# Refining a minibinder against a Thermonema STAS/SEC14 protein

The target was a STAS/SEC14 domain-containing protein from Thermonema, or possibly one domain of it: MEKLAENRFMEMWYDYPNETIHFLYKPGVTAEMTDEDFKENLNLYADWAERLQAKRLFVDNRHMQFTISPELQKWVATDIYTRINTIEEIAILLSSDVFAEVATEQALEEIIQVKHLIRVHYFDNKEEAFAWLQGSNSTSAP

The starting design was a 77-residue minibinder: LPFAYYQLAKDPEYRRALGPDFAELFPPGRGESLRALRRVMNEAVERGEPAEEFAARAKRELRELRRRVEEREAAAQ

Structure prediction before any mutation:
């Protein structure tokens, strides 16, 4: 994979064969994120998703401790996902922080209201998430 | 109420009362457990439930749900 971006809170990588963005939250720091930090992260994701015409998103939320506010959930749906037209599947590795996890699920429910064809699945291990993403990219014999 | 989770999350006593191992109660394949948890959170806000009572009830509900899901999956085999 090629690294797209990195800051204090996250790394982004791209899997070119599978057209998948990997968005990885870093351990130990995400409880300190602000709304502004979250917006910067999502803008970087949107910029790269547009540039690459990415089809899939994998999010490693295992270390996500930031609780997305209701206003930010709406912002993601209205400002980020209106820019992105190519994402078909999103796989989420579950957070151990239940408030962050509920907030993430609610944000994705709002995204689906705007982007009806995006399929979202949640996983508790990376191997199942990758198997699901590879099966859904419909490469019959890569 | 889509905002109840956030009202609880802003008070660190609610996160602290759940404890670090709360996430281990979530069953795989998530929809029922998240709906149950959101209902428990909504009720806690509506009732003014203290953090310890909320946490005890949330844990009890998820343990019971985990048992039901596991029994249902085993019976489907």
């Amino acid at each position: 994979m090629e690294k797209l971006a990195e800051n204090r809170f996250m790394e982004m990588w791209y899997d070119y064969p599978n057209e998948t963005i990997h968005f990885l939250y870093k351990p130990g720091v995400t409880a300190e994120m602000t709304d502004e930090d979250f917006k910067e992260n999502l803008n970087l994701y949107a910029d790269w998703a547009e540039r690459l015409q990415a089809k899939r998103l994998f999010v490693d939320n295992r270390h996500m401790q930031f609780t997305i506010s209701p206003e930010l959930q709406k912002w993601v749906a209205t400002d980020i996902y209106t820019r992105i037209n190519t994402i078909e599947e999103i796989a989420i590795l579950l957070s151990s922080d239940v408030f962050a996890e509920v907030a993430t699920e609610q944000a994705l429910e709002e995204i689906i209201q705007v982007k009806h064809l995006i399929r979202v699945h949640y996983f508790d291990n990376k191997e199942e998430a990758f198997a699901w993403l590879q099966g859904s990219n419909s490469t019959s014999a890569p | 109420l889509p905002f109840a989770y956030y009202q609880l999350a802003k008070d660190p006593e609610y996160r602290r009362a759940l404890g670090p191992d709360f996430a281990e109660l979530f069953p795989p394949g998530r929809g029922e457990s998240l709906r149950a948890l959101r209902r428990v959170m909504n009720e806690a806000v509506e009732r003014g439930e203290p953090a310890e009572e909320f946490a005890a009830r949330a844990k009890r509900e998820l343990r019971e749900l985990r048992r039901r899901v596991e029994e249902r999956e085993a019976a489907a085999q």

The site centred on a target helix bearing hydrophobic Val98, Phe99 and Val102 beside polar Glu101, Glu105, Gln106 and Glu109. Around it lay the target's Thr67 to Pro70 stretch, its Leu94 to Asp97 loop, and a strand leading to Asp124.

All structures and outcomes here were computed, not measured. Each round made substitutions in the current lead, the best design so far, and they were carried forward only if the variant replaced it.

## Round 1

Binder alanine 9, against target Thr67 and Phe99, was changed to serine, and glutamate 73, with no stable target contact, to arginine. The variant was superior by the score and became the current lead. Ser9 kept the same neighbours and Arg73 found no lasting partner, so their contacts did not explain the gain.

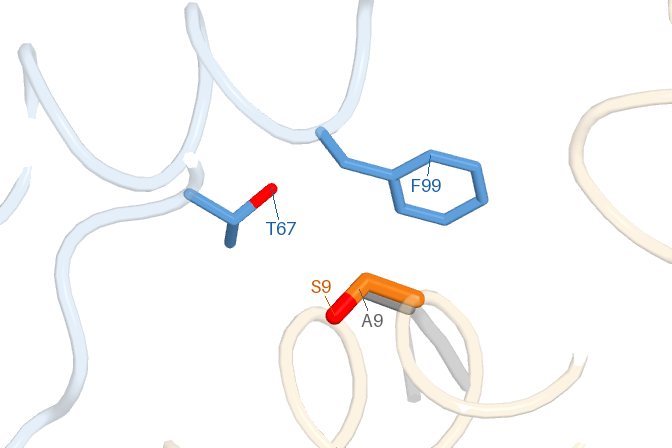
Alanine 9 to serine near target Thr67 and Phe99, with the old side chain gray, the new one orange and target residues blue. Only one of the repeated predictions is pictured each time, with dashes for its possible hydrogen bonds; some don't hold up in repeat predictions, and the text doesn't count them.

## Round 2

Tyrosine 6 to leucine was paired with arginine 38 to tryptophan. Tyr6 had touched target Thr67, Ser69 and Pro70, while Arg38 formed salt bridges with target Glu105 and Glu109. Computed binding went down sharply. Leu6 fell short of Pro70, and Trp38 hydrogen-bonded to target Gln106 but lacked the charge for either bridge. Either loss could have been responsible.

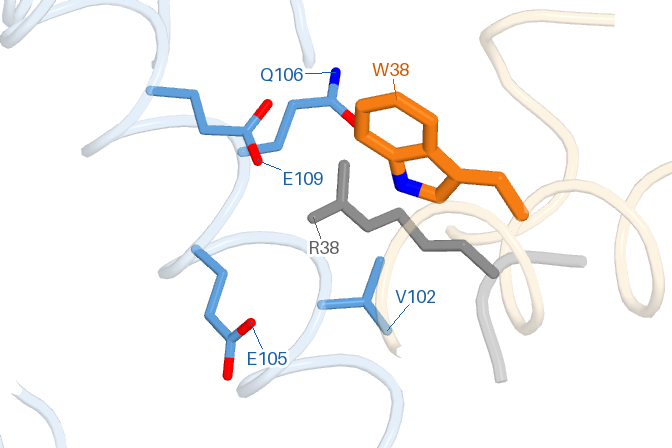
Arginine 38 to tryptophan near target Val102, Glu105, Gln106 and Glu109.

## Round 3

This round changed proline 2 to phenylalanine, tyrosine 6 to phenylalanine, alanine 23 to arginine and proline 28 to glutamate. Their respective target contacts had included Gln106, Pro70, Ser96 and, faintly, Asp124. The set was expected to reduce affinity. Phe6 preserved the ring's contacts, Arg23 moved to target Leu94, and Phe2 and Glu28 held nothing steadily. No single cause could be isolated.

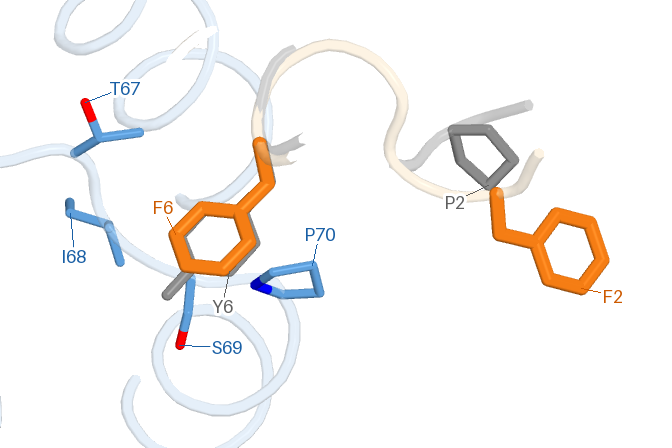
Tyrosine 6 and proline 2 to phenylalanine, with target Thr67 through Pro70.

## Round 4

Arginine 30 to aspartate altered a loop residue that touched target Leu94, hydrogen-bonded to the Ser95 backbone and paired with Asp124. The result was inferior by the score. Asp30 made no stable contact, suggesting that nothing in this setting compensated for the arginine's reach and positive charge.

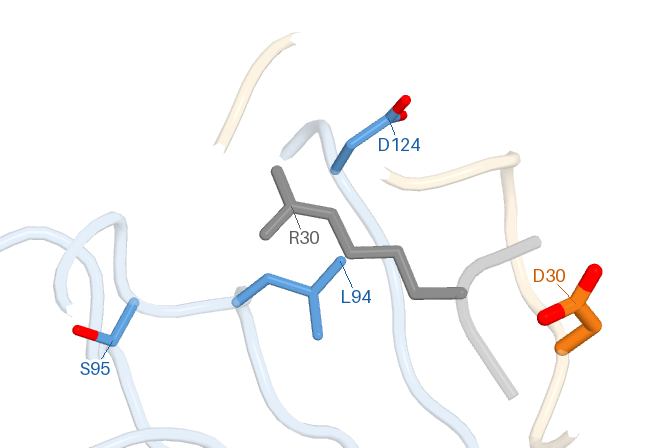
Arginine 30 to aspartate near target Leu94, Ser95 and Asp124.

## Round 5

Phenylalanine 22 to threonine and leucine 37 to tyrosine changed two helical residues resting on target Val98. A large drop in computed binding followed. Both still reached Val98, and Tyr37 added target Val102, but the binder shifted and lost contacts elsewhere. Shrinking one side chain while enlarging the other may have distorted the fit.

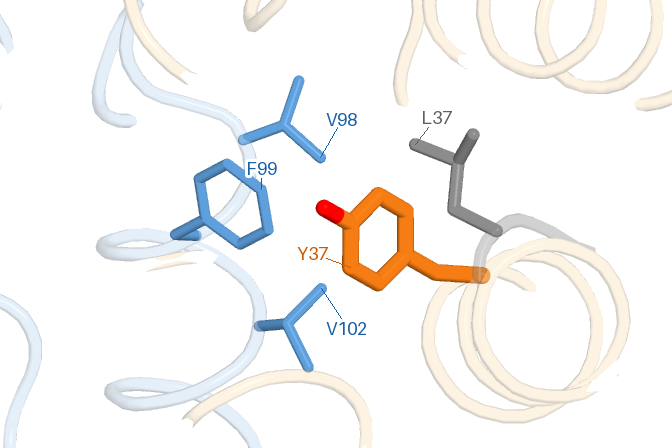
Leucine 37 to tyrosine near target Val98, Phe99 and Val102.

## Round 6

Phenylalanine 26, a loop residue grazing target Val98, was changed to glutamine. Computed binding went down. Gln26 had no lasting target contact, probably because a polar amide suited this hydrophobic edge poorly.

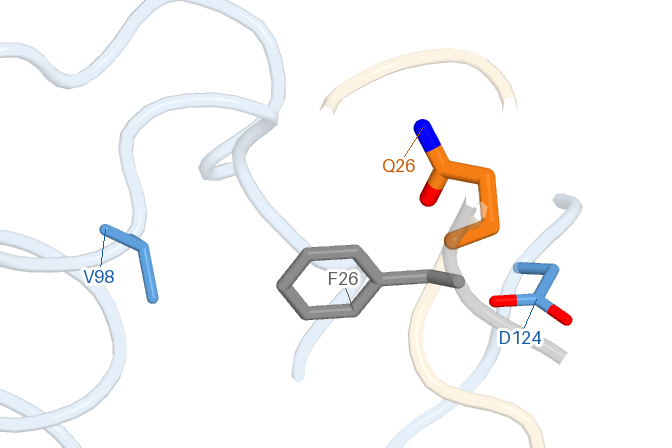
Phenylalanine 26 to glutamine, with target Val98 and Asp124.

## Round 7

Proline 28 to glutamate came with leucine 37 to methionine. The proline had brushed target Asp124, and the leucine lay against target Val98. The score was essentially unchanged. Both contacts persisted, and flexible methionine seemed an adequate stand-in for leucine.

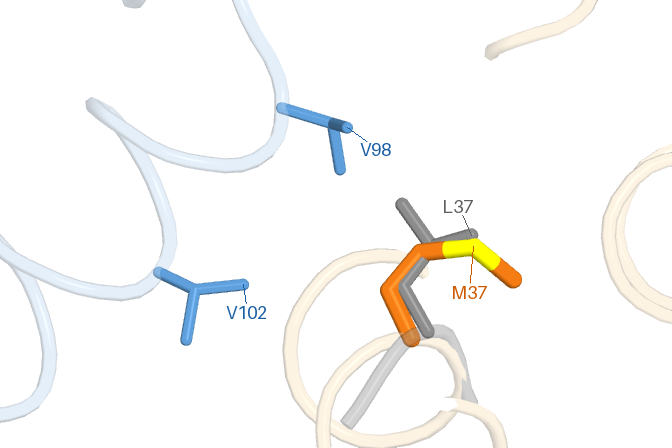
Leucine 37 to methionine near target Val98 and Val102.

## Round 8

Proline 2, whose backbone hydrogen-bonded to target Gln106, was changed to glutamate, and leucine 8, against target Phe99, to alanine. This variant was far inferior by the score. It could not be placed reliably on the target, so its contacts were unknown. Reduced hydrophobic cover for Phe99 was one possible cause.

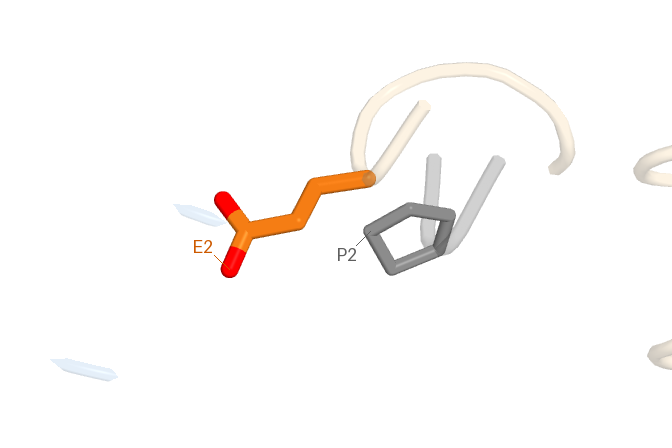
Proline 2 to glutamate, with no target residue near enough to draw.

## Round 9

The substitutions were phenylalanine 26 to leucine, arginine 30 to aspartate, leucine 37 to isoleucine and arginine 38 to lysine. Phe26 and Leu37 had bordered target Val98, Arg30 had paired with target Asp124, and Arg38 with target Glu105 and Glu109. Together they were expected to enhance affinity, and all four entered the current lead.

Leu26 settled against Val98, while Ile37 and Asp30 touched the target only lightly. Lys38 kept both salt bridges and hydrogen-bonded to target Gln106, and binder Pro28 gained contact with target Phe123 and Asp124. Since Asp30 alone had been unfavorable, its effect apparently depended on its companions, perhaps through a closer fit of the loop to the target strand.

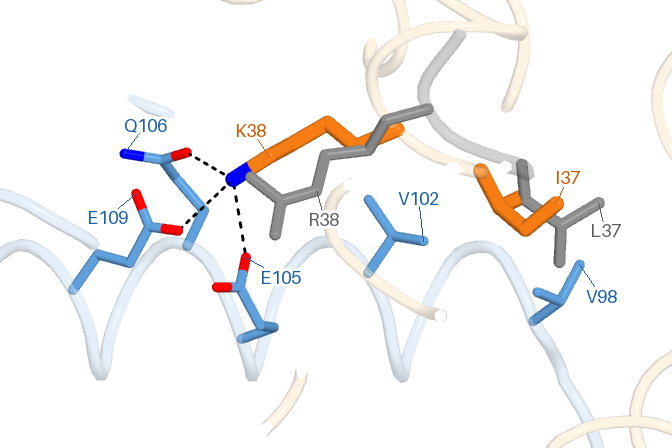
Arginine 38 to lysine and leucine 37 to isoleucine near target Val98, Val102, Glu105, Gln106 and Glu109.

## Round 10

Tyrosine 5 to glutamate accompanied aspartate 30 to phenylalanine. Tyr5 had hydrogen-bonded to target Gln73 and lain against Val102, Ala103 and Gln106, while Asp30 skimmed the target strand. Computed binding fell. Glu5 kept the Gln73 bond and Phe30 met target Leu94 and Glu101, but binder Gly29 lost a backbone hydrogen bond with target Tyr122. The loop may have been drawn off the strand.

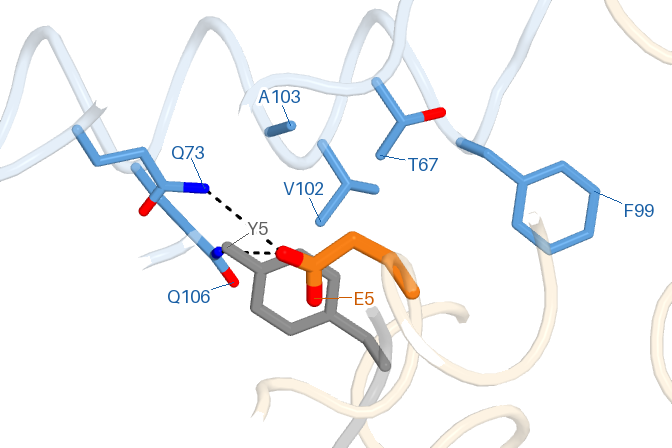
Tyrosine 5 to glutamate near target Gln73, Phe99, Val102 and Gln106.

## Round 11

This round combined tyrosine 6 to isoleucine, leucine 8 to isoleucine, arginine 15 to glutamine and leucine 18 to methionine. Tyr6 had spanned target Thr67 to Pro70. The others surrounded target Phe99, with Arg15 also bonding to Thr67 and Asp97. The combination was expected to reduce affinity greatly. Ile6 retained only Pro70, Ile8 and Gln15 touched only Phe99, and Met18 disengaged. Lost packing and the missing Asp97 salt bridge plausibly both contributed.

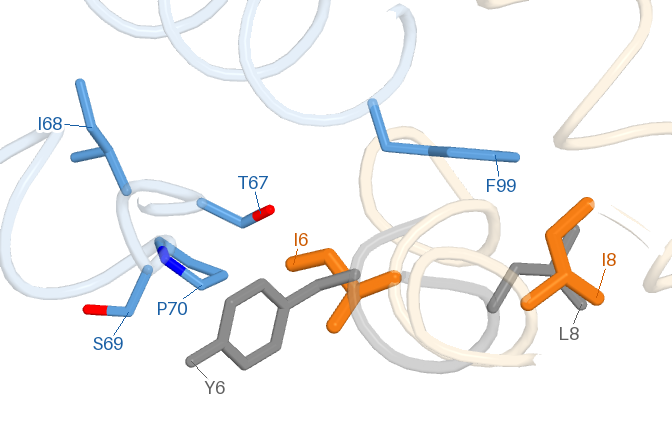
Tyrosine 6 and leucine 8 to isoleucine near target Thr67 through Pro70 and Phe99.

## Round 12

In the binder's loop, proline 27 was changed to leucine and glycine 29 to alanine. Pro27 had grazed target Leu94, and Gly29 had bonded to the backbone of target Tyr122. The pair proved inferior by the score. Leu27 made no steady contact, and Ala29 lost the hydrogen bond. The loop's shape may have needed proline's rigidity, glycine's freedom or both.

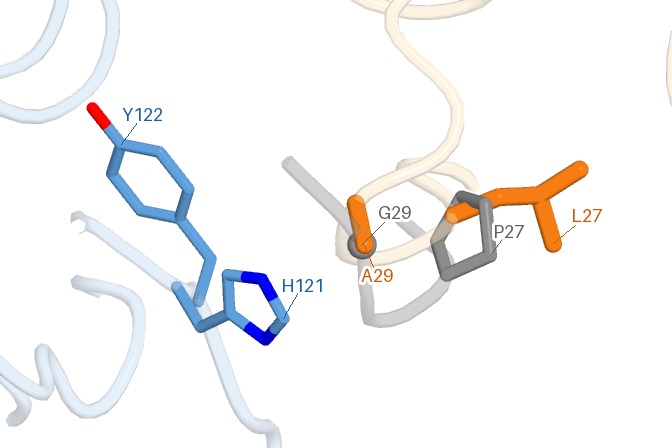
Glycine 29 to alanine and proline 27 to leucine, with target His121 and Tyr122.

## Round 13

Three reversions, serine 9 to alanine, aspartate 30 to arginine and lysine 38 to arginine, joined proline 28 to glutamate. Ser9 had touched target Phe99, Pro28 and Asp30 the strand region, and Lys38 the target glutamates. Computed binding went down steeply. Ala9 and Arg38 kept those partners, but Glu28 and Arg30 made only glancing contact, and the Gly29 bond to target Tyr122 vanished. Pro28 may have mattered more once it rested on target Phe123, though it was not tested alone.

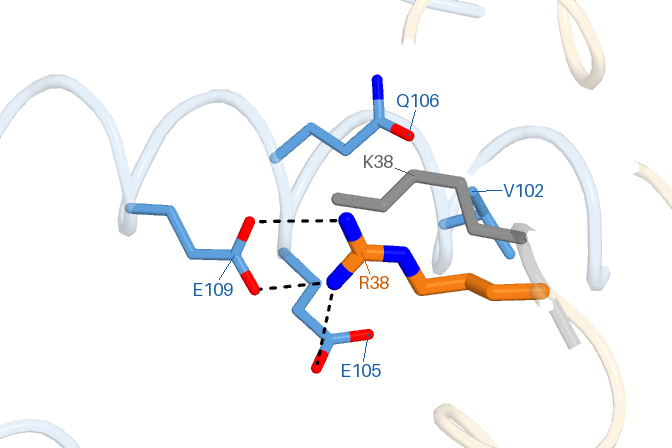
Lysine 38 to arginine near target Val102, Glu105, Gln106 and Glu109.

## Round 14

Phenylalanine 22 to tyrosine added a hydroxyl to a ring lying against target Val98. Computed binding held roughly level, and the current lead stayed. Tyr22 kept the contact, suggesting that the hydroxyl mattered little. New salt bridges from binder Arg66 and Arg73 to target Asp124 brought no evident benefit.

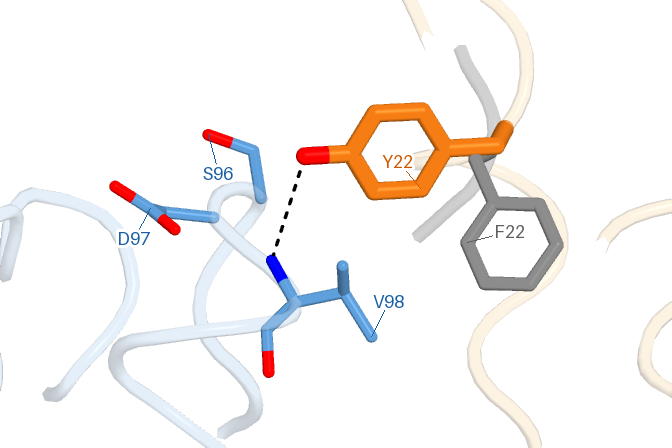
Phenylalanine 22 to tyrosine near target Ser96, Asp97 and Val98.

## Round 15

Arginine 35, in the binder's fourth helix, was changed to leucine. It had touched target Glu109 and formed a salt bridge with Glu105. By the score, the variant was far inferior. Leu35 had no stable partner, and the Gly29 bond to target Tyr122 again disappeared. This single substitution suggested that a long, positive side chain helped anchor the binder at the acidic patch.

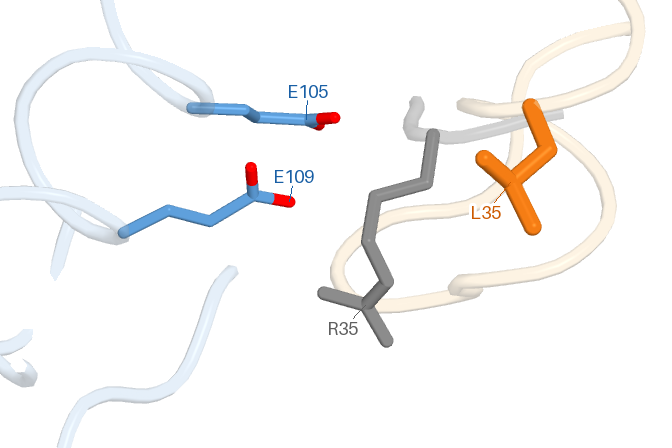
Arginine 35 to leucine near target Glu105 and Glu109.

## Round 16

Arginine 15 to tyrosine and leucine 18 to phenylalanine altered the second helix, where both touched target Phe99 and the arginine bonded to target Thr67 and Asp97. The change was expected to reduce affinity. Tyr15 hydrogen-bonded to Asp97 but lost Thr67, and Phe18 moved to target Val98. A neutral hydrogen bond may have been a poor replacement for the salt bridge.

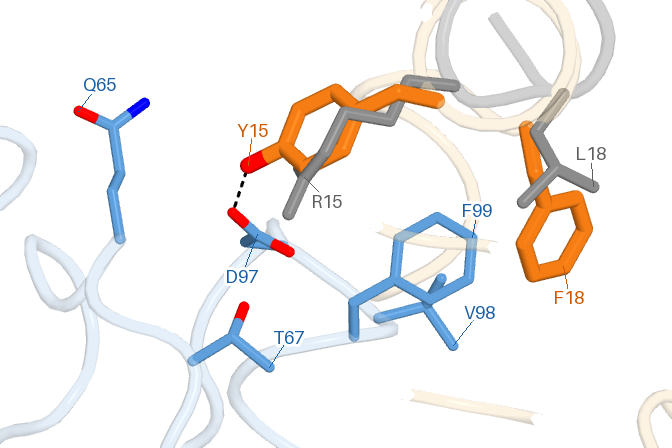
Arginine 15 to tyrosine and leucine 18 to phenylalanine near target Thr67, Asp97, Val98 and Phe99.

## Round 17

Alanine 23, resting on target Ser96 from the third helix, was changed to glycine. Computed binding went up, making this the current lead. Gly23 only brushed target Ser95, Ser96 and Val98, but binder Glu24 now reached Ser96, and Leu26 reached target Glu101. Removing the methyl group probably let its neighbours settle closer.

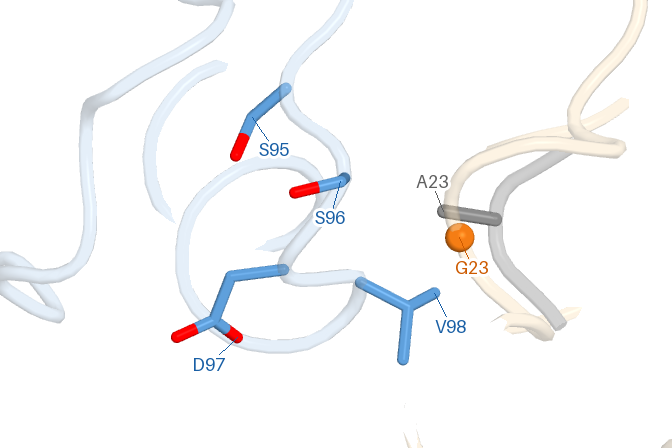
Alanine 23 to glycine near target Ser95 through Val98.

## The final design and the target's preferences

The best design came from round 17: LPFAYYQLSKDPEYRRALGPDFGELLPPGDGESLRAIKRVMNEAVERGEPAEEFAARAKRELRELRRRVEERRAAAQ

It carried Ser9, Gly23, Leu26, Asp30, Ile37, Lys38 and Arg73. It was far superior to the start by the score, and its interface was predicted with confidence.

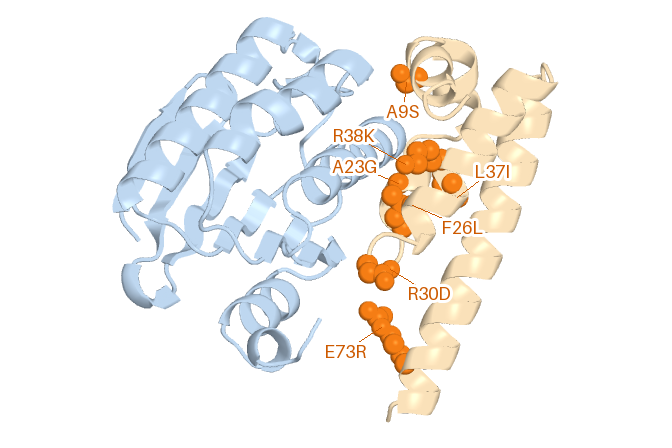
The final complex, with the target pale blue, the binder pale orange and side chains that differ from the start as orange spheres.

The predictions favored hydrophobic cover for target Val98, Phe99 and Val102, supplied by binder Leu8, Leu18, Phe22, Leu26 and Met41. They also favored aromatic rings at binder positions 5 and 6, against the target's helix and its Thr67 to Pro70 stretch. Positive side chains suited the target's acids: binder Arg15 at Asp97, Arg35 at Glu105, and Lys38 at Glu105 and Glu109. Glycine suited binder position 23, while Pro28 and Gly29 fitted the loop to the target strand.

The predictions disfavored removing those charges, placing glutamine at position 26, or disturbing the loop's backbone bond to target Tyr122. Smaller side chains at binder positions 6, 8 and 22 and bulky rings at 37 and 38 also fared poorly, though each was tested only alongside other substitutions.